Designing an antibody Fv against a DUF1413 domain-containing protein from Bacillota

Target sequence: MVAHELLKKALEEISHLHEDEEFLVKDLFKGYEWKRIPLNERLRLGVLFLNEVMTRYEPSIEILEKSPSNQQIYKIKQSVKI

Starting antibody: VH: QVQLQESGPGLVKPSETLSLTCTVSGFSVSDYDWHWVRQAPGKGLEWLGVIFPSGNTNYNTPFTSRLTISVDTSKNQFSLKLSSVTAADTAVYYCARHDLGSFEHWGQGTLVTVSS VL: EIVLTQSPDFQSVTPKEKVTITCRASQSTYGDVHWYQQKPDQSPKLLIKHNSELESGIPSRFSGSGSGTDFTLTINSLEAEDAATYYCQQLELIRFTFGQGTKLEIK

In silico complex, binder last:
């Protein structure tokens, strides 16, 4: 599955998160699904997700610092509707 | 589904302000980011800027001092003002909305001529 | 900021031939490239999104490929109605960039 298809799945999952929840992009997938994604596609997915947060979801999702493993941390500011 | 329609004067005098409005139907203007793109006669597409649901804007570098994009939620519209226009600002102006980075929804475009 | 450079700027083409248009990004951003067709006096029309995904209603003779900095639009068997100007476009963070365009005319 390519990065933009994974992005669509990730964006569907953010509607299930509650206000003030912090998350990583990988948290939007089951652990076994995440492990199957090649590294280059995970990097592309990260960039594409950040683009959506900075555009469509700009009022709904806050960009926090990166995790100790260098993954972008996000926080839900208000309920997201797809 | 989503429909976009530009409106405004087709003729603007040099040094004055070009003002256009995009009327949005099929979707709330407050729930998405909205864009202006222009095209000078015989030239390519040029992205001008965006307004986000927060009211924040991001303008293409050459336009940062002259461009203002704003929203009127009561009319479900967003607008463009470009100050101090010259003949170089003669173009067809499009309003647009992207989906996942591609512009799937365009207005029909409106020609604005800057002439004395 | 990225610059998208298309090649060629202009091409006179023969019906039924294969046509290839390239789009080169000045740096890799992991972002997708999208392709538009624009006929005279019309709005741009999305043809291909996300490098290679054909938009609904677009003929299968159109295809896209590429990754990194090099992207290609292909028209496998050109038809007269395909005479138009073609643009590539990319989103990088909150900046939207278009290539300068490639004009195809029928010989």
């Amino acid at each position: 599955m390519v990065a933009h298809e994974l992005l669509k799945k990730a964006l569907e999952e953010i509607s299930h998160l509650h206000e003030d929840e912090e998350f990583l992009v990988k948290d939007l997938f089951k652990g076994y699904e995440w492990k199957r994604i090649p590294l280059n596609e995970r990097l592309r997915l990260g960039v594409l997700f950040l683009n959506e947060v900075m555009t469509r979801y700009e009022p709904s999702i806050e960009i926090l610092e990166k995790s100790p493993s260098n993954q972008q941390i996000y926080k839900i500011k208000q309920s997201v509707k797809i | 589904q989503v429909q976009l329609q530009e409106s405004g004067p087709g003729l603007v005098k040099p040094s004055e302000t070009l003002s256009l409005t995009c009327t949005v139907s099929g979707f709330s203007v407050s729930d998405y980011d909205w864009h202006w793109v222009r095209q000078a006669p015989g030239k390519g597409l040029e992205w001008l800027g965006v307004i986000f649901p927060s009211g924040n804007t991001n303008y293409n570098t050459p336009f940062t001092s002259r461009l203002t994009i704003s929203v009127d939620t009561s009319k479900n519209q967003f607008s463009l003002k470009l100050s101090s226009v010259t003949a170089a600002d003669t173009a067809v102006y499009y309003c647009a909305r992207h989906d996942l980075g591609s512009f799937e929804h365009w207005g029909q475009g409106t020609l604005v001529t800057v002439s004395s | 900021e990225i610059v998208l450079t298309q090649s060629p700027d202009f091409q006179s083409v023969t019906p039924k031939e294969k046509v290839t248009i390239t789009c080169r990004a000045s740096q890799s951003t992991y972002g997708d490239v999208h392709w538009y067709q624009q006929k005279p006096d019309q709005s741009p029309k999305l043809l291909i999104k996300h490098n290679s995904e054909l938009e609904s209603g677009i003929p299968s003779r159109f295809s896209g490929s590429g990754s990194g900095t090099d992207f290609t639009l292909t028209i496998n068997s050109l038809e007269a109605e395909d005479a138009a100007t073609y643009y590539c476009q990319q989103l990088e963070l909150i900046r939207f960039t278009f290539g300068q365009g490639t004009k195809l005319e029928i010989k």

The site is mostly helical. The light chain meets target H4 and the stretch from L43 to M54, while the heavy chain meets target K8, E52, T55, R56 and the loop residues E58 and P59. Antibody residues are marked heavy or light and numbered sequentially along each chain. All structures and effects on binding here are a prediction model's estimates, presumably reasonable but not measured. Each design is compared with the reference, the best design so far.

1. Q: Heavy D33 in CDR-H1 rests against target T55. What follows from D to S at position 33? A: The calculation favors it, and it becomes the reference. Serine hydrogen-bonds to the backbone of target T55, and heavy P53 shifts from target P59 to R56. A small hydroxyl probably suits this backbone better than a carboxylate, although heavy S54 loses its bond to target E58.

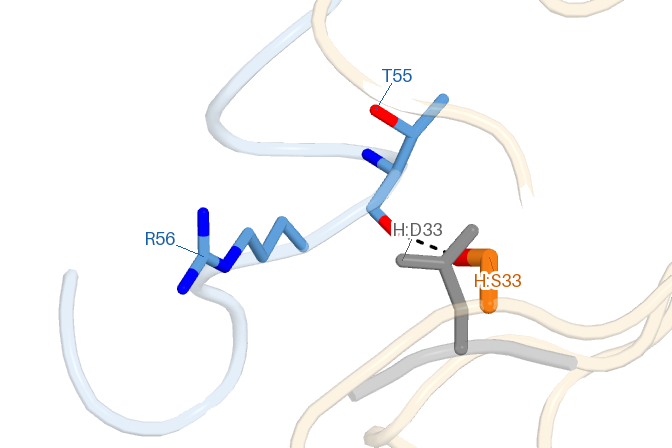
Heavy D to S at position 33, with the old side chain gray, the new one orange, and target T55 and R56 blue. These views use one predicted model apiece and draw its polar contacts as dashes; the text goes by what most predictions agree on, which may be fewer bonds.

2. Q: Light L93 in CDR-L3 only grazes target N51. What does L to F at position 93 do? A: The modelled interaction is about the same, so the reference stays. Phenylalanine makes a backbone hydrogen bond with target N51, which presumably needs no particular side chain.

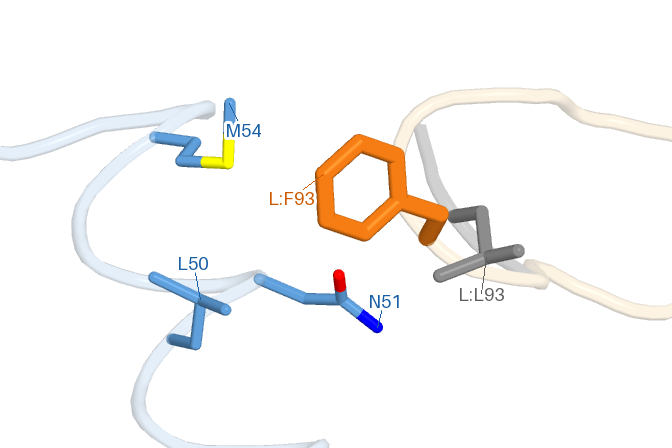
Light L to F at position 93, with target L50, N51 and M54.

3. Q: Heavy S33 bonds to the backbone of target T55, and light H50 in CDR-L2 touches target H4. What about heavy S to L at position 33 with light H to A at position 50? A: The pair is disfavored by the calculation and dropped. Leucine lies against target T55 and R56 without the hydrogen bond, while alanine still touches target H4. New polar contacts to target E58 and R56 apparently do not compensate. Either mutation could be responsible.

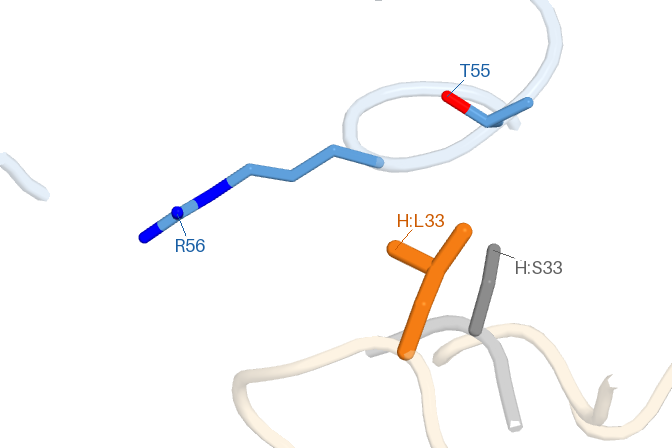
Heavy S to L at position 33, with target T55 and R56.

4. Q: Heavy P53 in CDR-H2 contacts target R56, and heavy L100 in CDR-H3 contacts target K8. How do P to Q at position 53 and L to R at position 100 fare together? A: By the model, this design is far less likely to bind, and the reference stands. No reliable placement emerges, so contacts cannot explain the result. Losing proline may loosen the loop, or arginine may repel target K8.

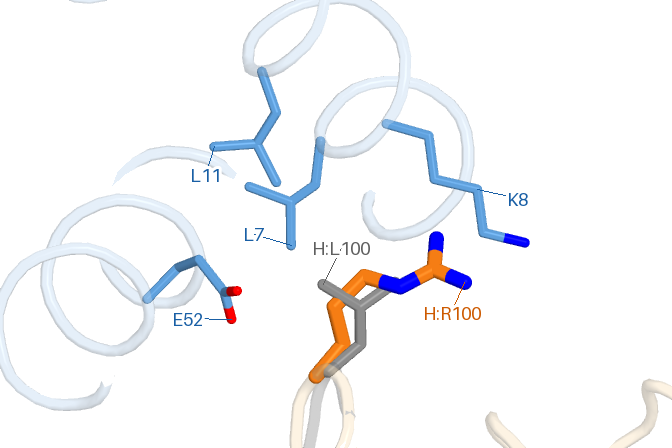
Heavy L to R at position 100, laid onto the earlier design's pose, with target L7, K8, L11 and E52.

5. Q: Heavy D31 in CDR-H1 makes only glancing contact with target R56. Does D to N at position 31 matter? A: The calculation is essentially indifferent, and aspartate stays. Asparagine is just as peripheral, suggesting that the charge contributes little in this pose.

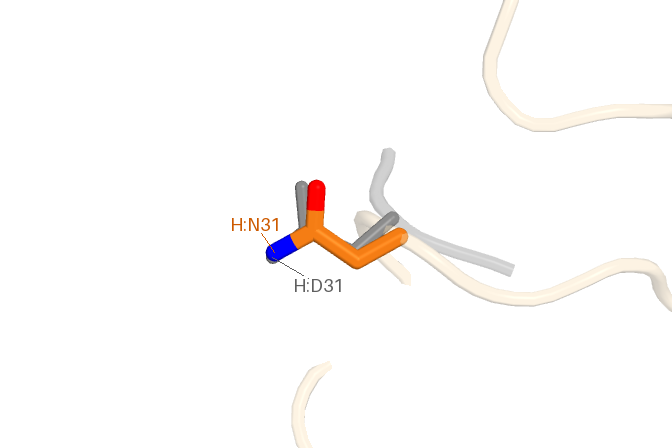
Heavy D to N at position 31, with no target residue close enough to draw.

6. Q: Light D32 in CDR-L1 forms a salt bridge with target R44. What comes of D to L at position 32? A: The modelled interaction gets weaker, and the mutation is set aside. Leucine touches target H4 instead. The likely cost is the loss of a negative charge beside the arginine.

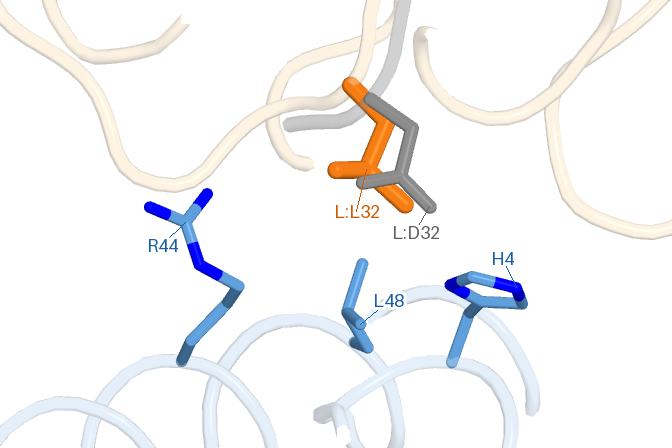
Light D to L at position 32, with target H4, R44 and L48.

7. Q: Light D32 pairs with target R44, while light E92 in CDR-L3 has no consistent partner. What about D to E at position 32 with E to D at position 92? A: Predicted binding hardly changes, and neither is kept. Light E32 lies against target L48 without the salt bridge, and light D92 remains unengaged. Keeping a negative charge here may matter more than the exact pairing.

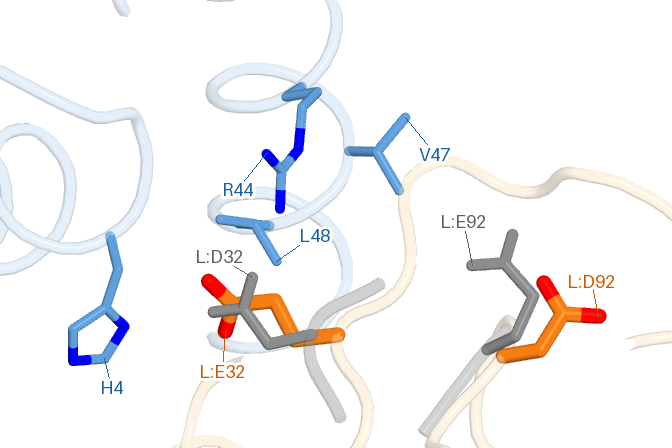
Light D to E at position 32 and E to D at position 92, with target H4, R44, V47 and L48.

8. Q: Heavy F52 in CDR-H2 sits against target T55. What is the effect of F to L at position 52? A: The modelled interaction gets stronger, giving a new reference. Leucine touches target T55 and E58, heavy S54 and N56 hydrogen-bond to target E58, and heavy P53 returns to target P59. The smaller side chain may let CDR-H2 settle against the target loop, though the heavy S33 hydrogen bond is lost in this pose.

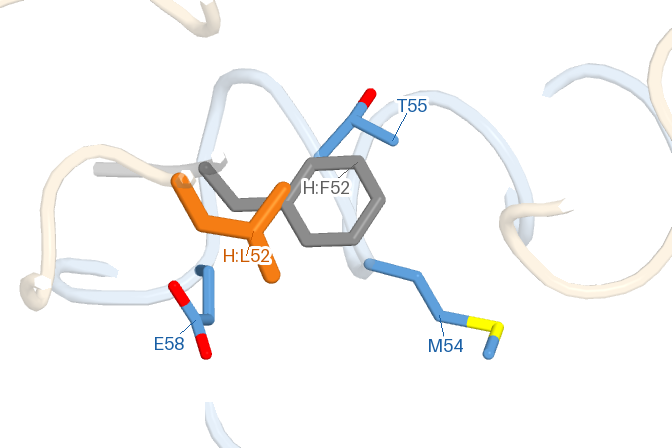
Heavy F to L at position 52, with target M54, T55 and E58.

9. Q: Heavy L100 lies against target K8 and E52. How does L to N at position 100 fare? A: The design is less likely to bind, by the model, so leucine stays. Asparagine hydrogen-bonds to target E52, but light-chain contacts with target V47, L48 and K8 disappear. One polar bond seems a poor exchange for nonpolar packing between the helices.

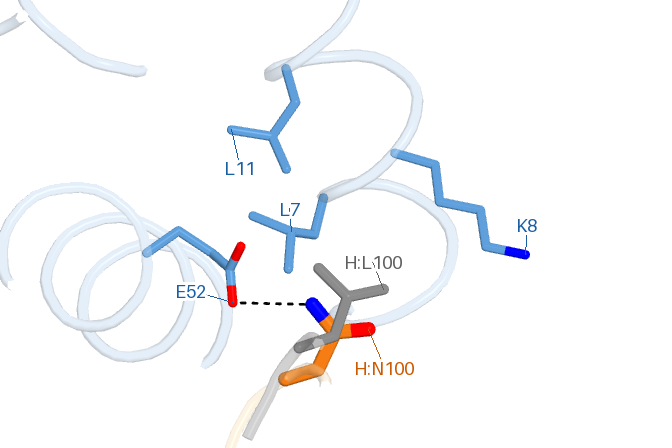
Heavy L to N at position 100, with target L7, K8, L11 and E52.

10. Q: Light L93 and I94 both touch target M54. What follows from L to Q at position 93 with I to L at position 94? A: The calculation has no clear preference, and the reference holds. Glutamine only brushes target N51 and M54, while light L94 maintains the packing on M54 and light Y30 regains target R44. This part of CDR-L3 appears tolerant.

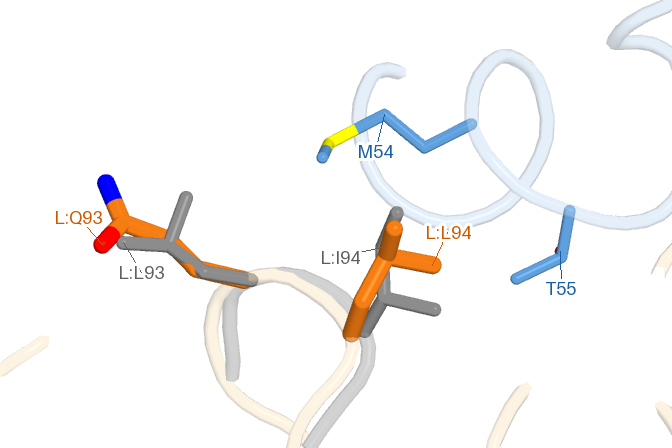
Light I to L at position 94 and L to Q at position 93, with target M54 and T55.

11. Q: Light Y30 in CDR-L1 covers target L43 and V47. What does Y to L at position 30 do? A: The modelled interaction stays about level, and tyrosine is retained. Leucine covers the same residues, although light E53 loses its salt bridge to target K8. The patch seems to need nonpolar contact more than an aromatic ring.

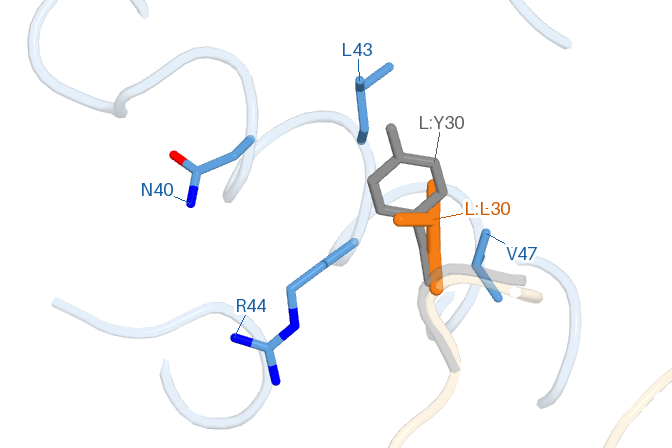
Light Y to L at position 30, with target N40, L43, R44 and V47.

12. Q: Light D32 pairs with target R44 and touches target L48. What about D to R at position 32? A: The calculation strongly disfavors it, and it is discarded. The model finds no dependable pose. Repulsion from target R44 would fit the series: glutamate is tolerated, neutral leucine costs something, and positive arginine costs much more.

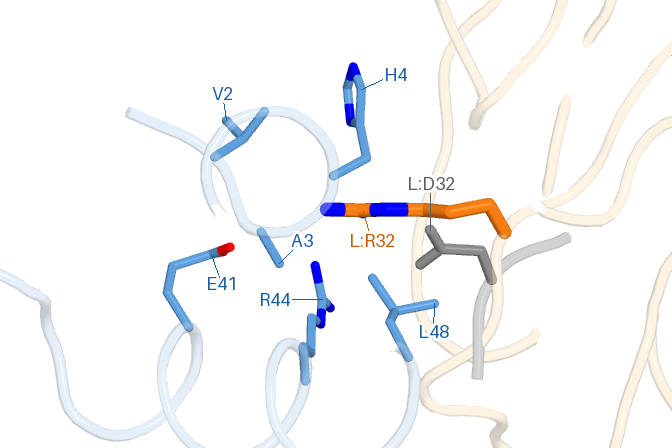
Light D to R at position 32, with target residues including H4, E41, R44 and L48.

13. Q: Heavy L52 contacts target T55 and E58. What comes of L to W at position 52? A: The modelled interaction gets much weaker, so leucine remains. Tryptophan presses against target M54 and T55 and hydrogen-bonds to their backbone, but heavy P53 leaves target P59. Bulk probably displaces the loop, consistent with leucine also outperforming phenylalanine.

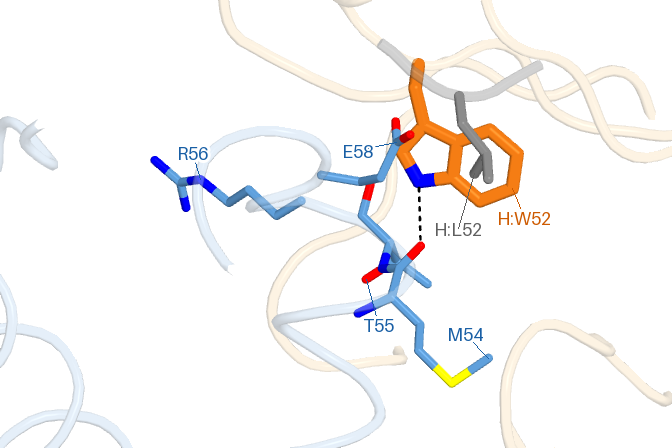
Heavy L to W at position 52, with target M54, T55, R56 and E58.

14. Q: In CDR-H2, heavy S54 hydrogen-bonds to target E58, and heavy N58 has no lasting contact. How do S to L at position 54 and N to Y at position 58 fare? A: This design is more likely to bind, by the model, and becomes the reference. Leucine replaces heavy P53 against target P59, and tyrosine bonds to target E58 as heavy N56 lets go. Heavy D31 gains a backbone hydrogen bond with target R56 and a salt bridge with target K81, while light E53 loses its bridge to target K8. The new packing and bonds plausibly help, but neither mutation can be credited alone.

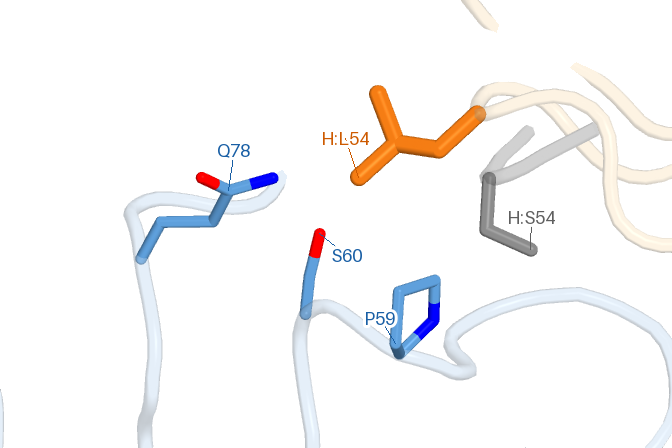
Heavy S to L at position 54, with the old binder laid onto the new pose beside target P59, S60 and Q78.

15. Q: Heavy L100 sits among target L7, K8 and E52. What is the effect of L to D at position 100? A: It is heavily disfavored by the calculation and not kept. Aspartate puts a negative charge near target E52, and light D32 loses contact with target L48. Repulsion on top of lost packing may explain why it fares worse than asparagine did.

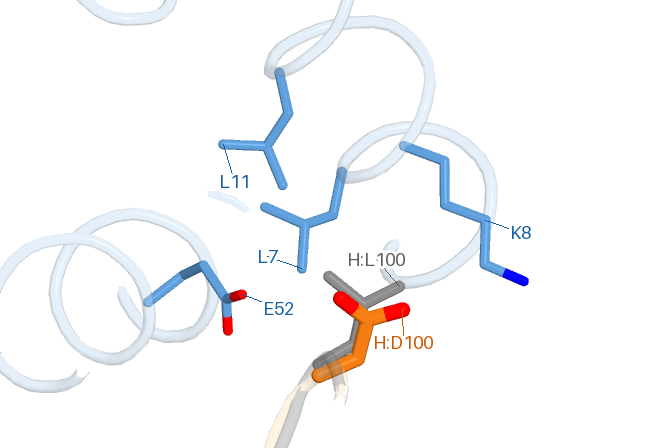
Heavy L to D at position 100, with target L7, K8, L11 and E52.

16. Q: In this reference, heavy S33 again bonds to the backbone of target T55, and light I94 touches target M54. What about heavy S to G at position 33 with light I to L at position 94? A: Binding becomes far less likely, by the model, and both are dropped. Glycine makes no stable contact, heavy D31 loses target R56 and K81, and light L94 touches target M54 and T55. Glycine is the likelier cause, since design 10 tolerates light L94, but neither mutation is tested alone.

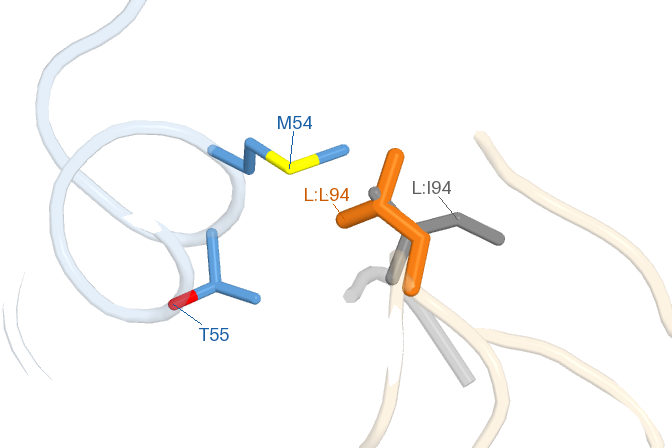
Light I to L at position 94, with target M54 and T55.

The best overall is design 14, which the calculation strongly favors over the start. It carries four heavy-chain mutations: D to S at position 33, F to L at position 52, S to L at position 54 and N to Y at position 58.

Final antibody: VH: QVQLQESGPGLVKPSETLSLTCTVSGFSVSDYSWHWVRQAPGKGLEWLGVILPLGNTYYNTPFTSRLTISVDTSKNQFSLKLSSVTAADTAVYYCARHDLGSFEHWGQGTLVTVSS VL: EIVLTQSPDFQSVTPKEKVTITCRASQSTYGDVHWYQQKPDQSPKLLIKHNSELESGIPSRFSGSGSGTDFTLTINSLEAEDAATYYCQQLELIRFTFGQGTKLEIK

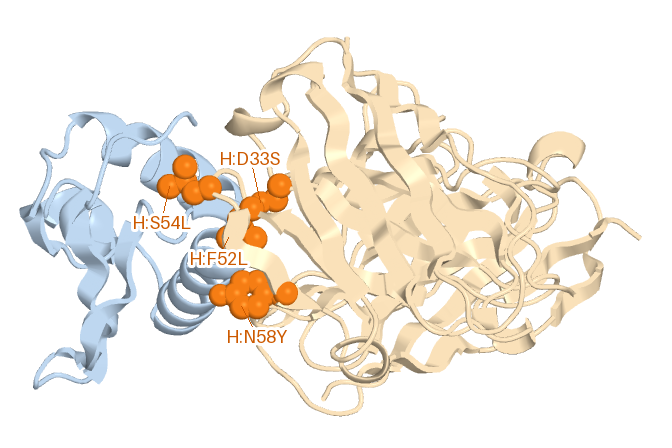
The whole final complex, with the target pale blue, the binder pale orange and the side chains that differ from the start as orange spheres.

Against this target, the predictions favor a small hydrogen-bonding side chain at heavy 33 for the backbone of target T55, and leucine at heavy 52 beside it. They favor leucine at heavy 54 together with tyrosine at heavy 58, facing target P59 and E58. Heavy 100 does best as a nonpolar residue among target L7, K8 and E52, and light 32 as an acid near target R44. Light 30, 93 and 94 cover the helix from target L43 to M54 and accept some variation. The predictions argue against bulky aromatics at heavy 52, polar or charged residues at heavy 100, a nonpolar or especially a positive residue at light 32 and, less certainly, glycine or leucine at heavy 33.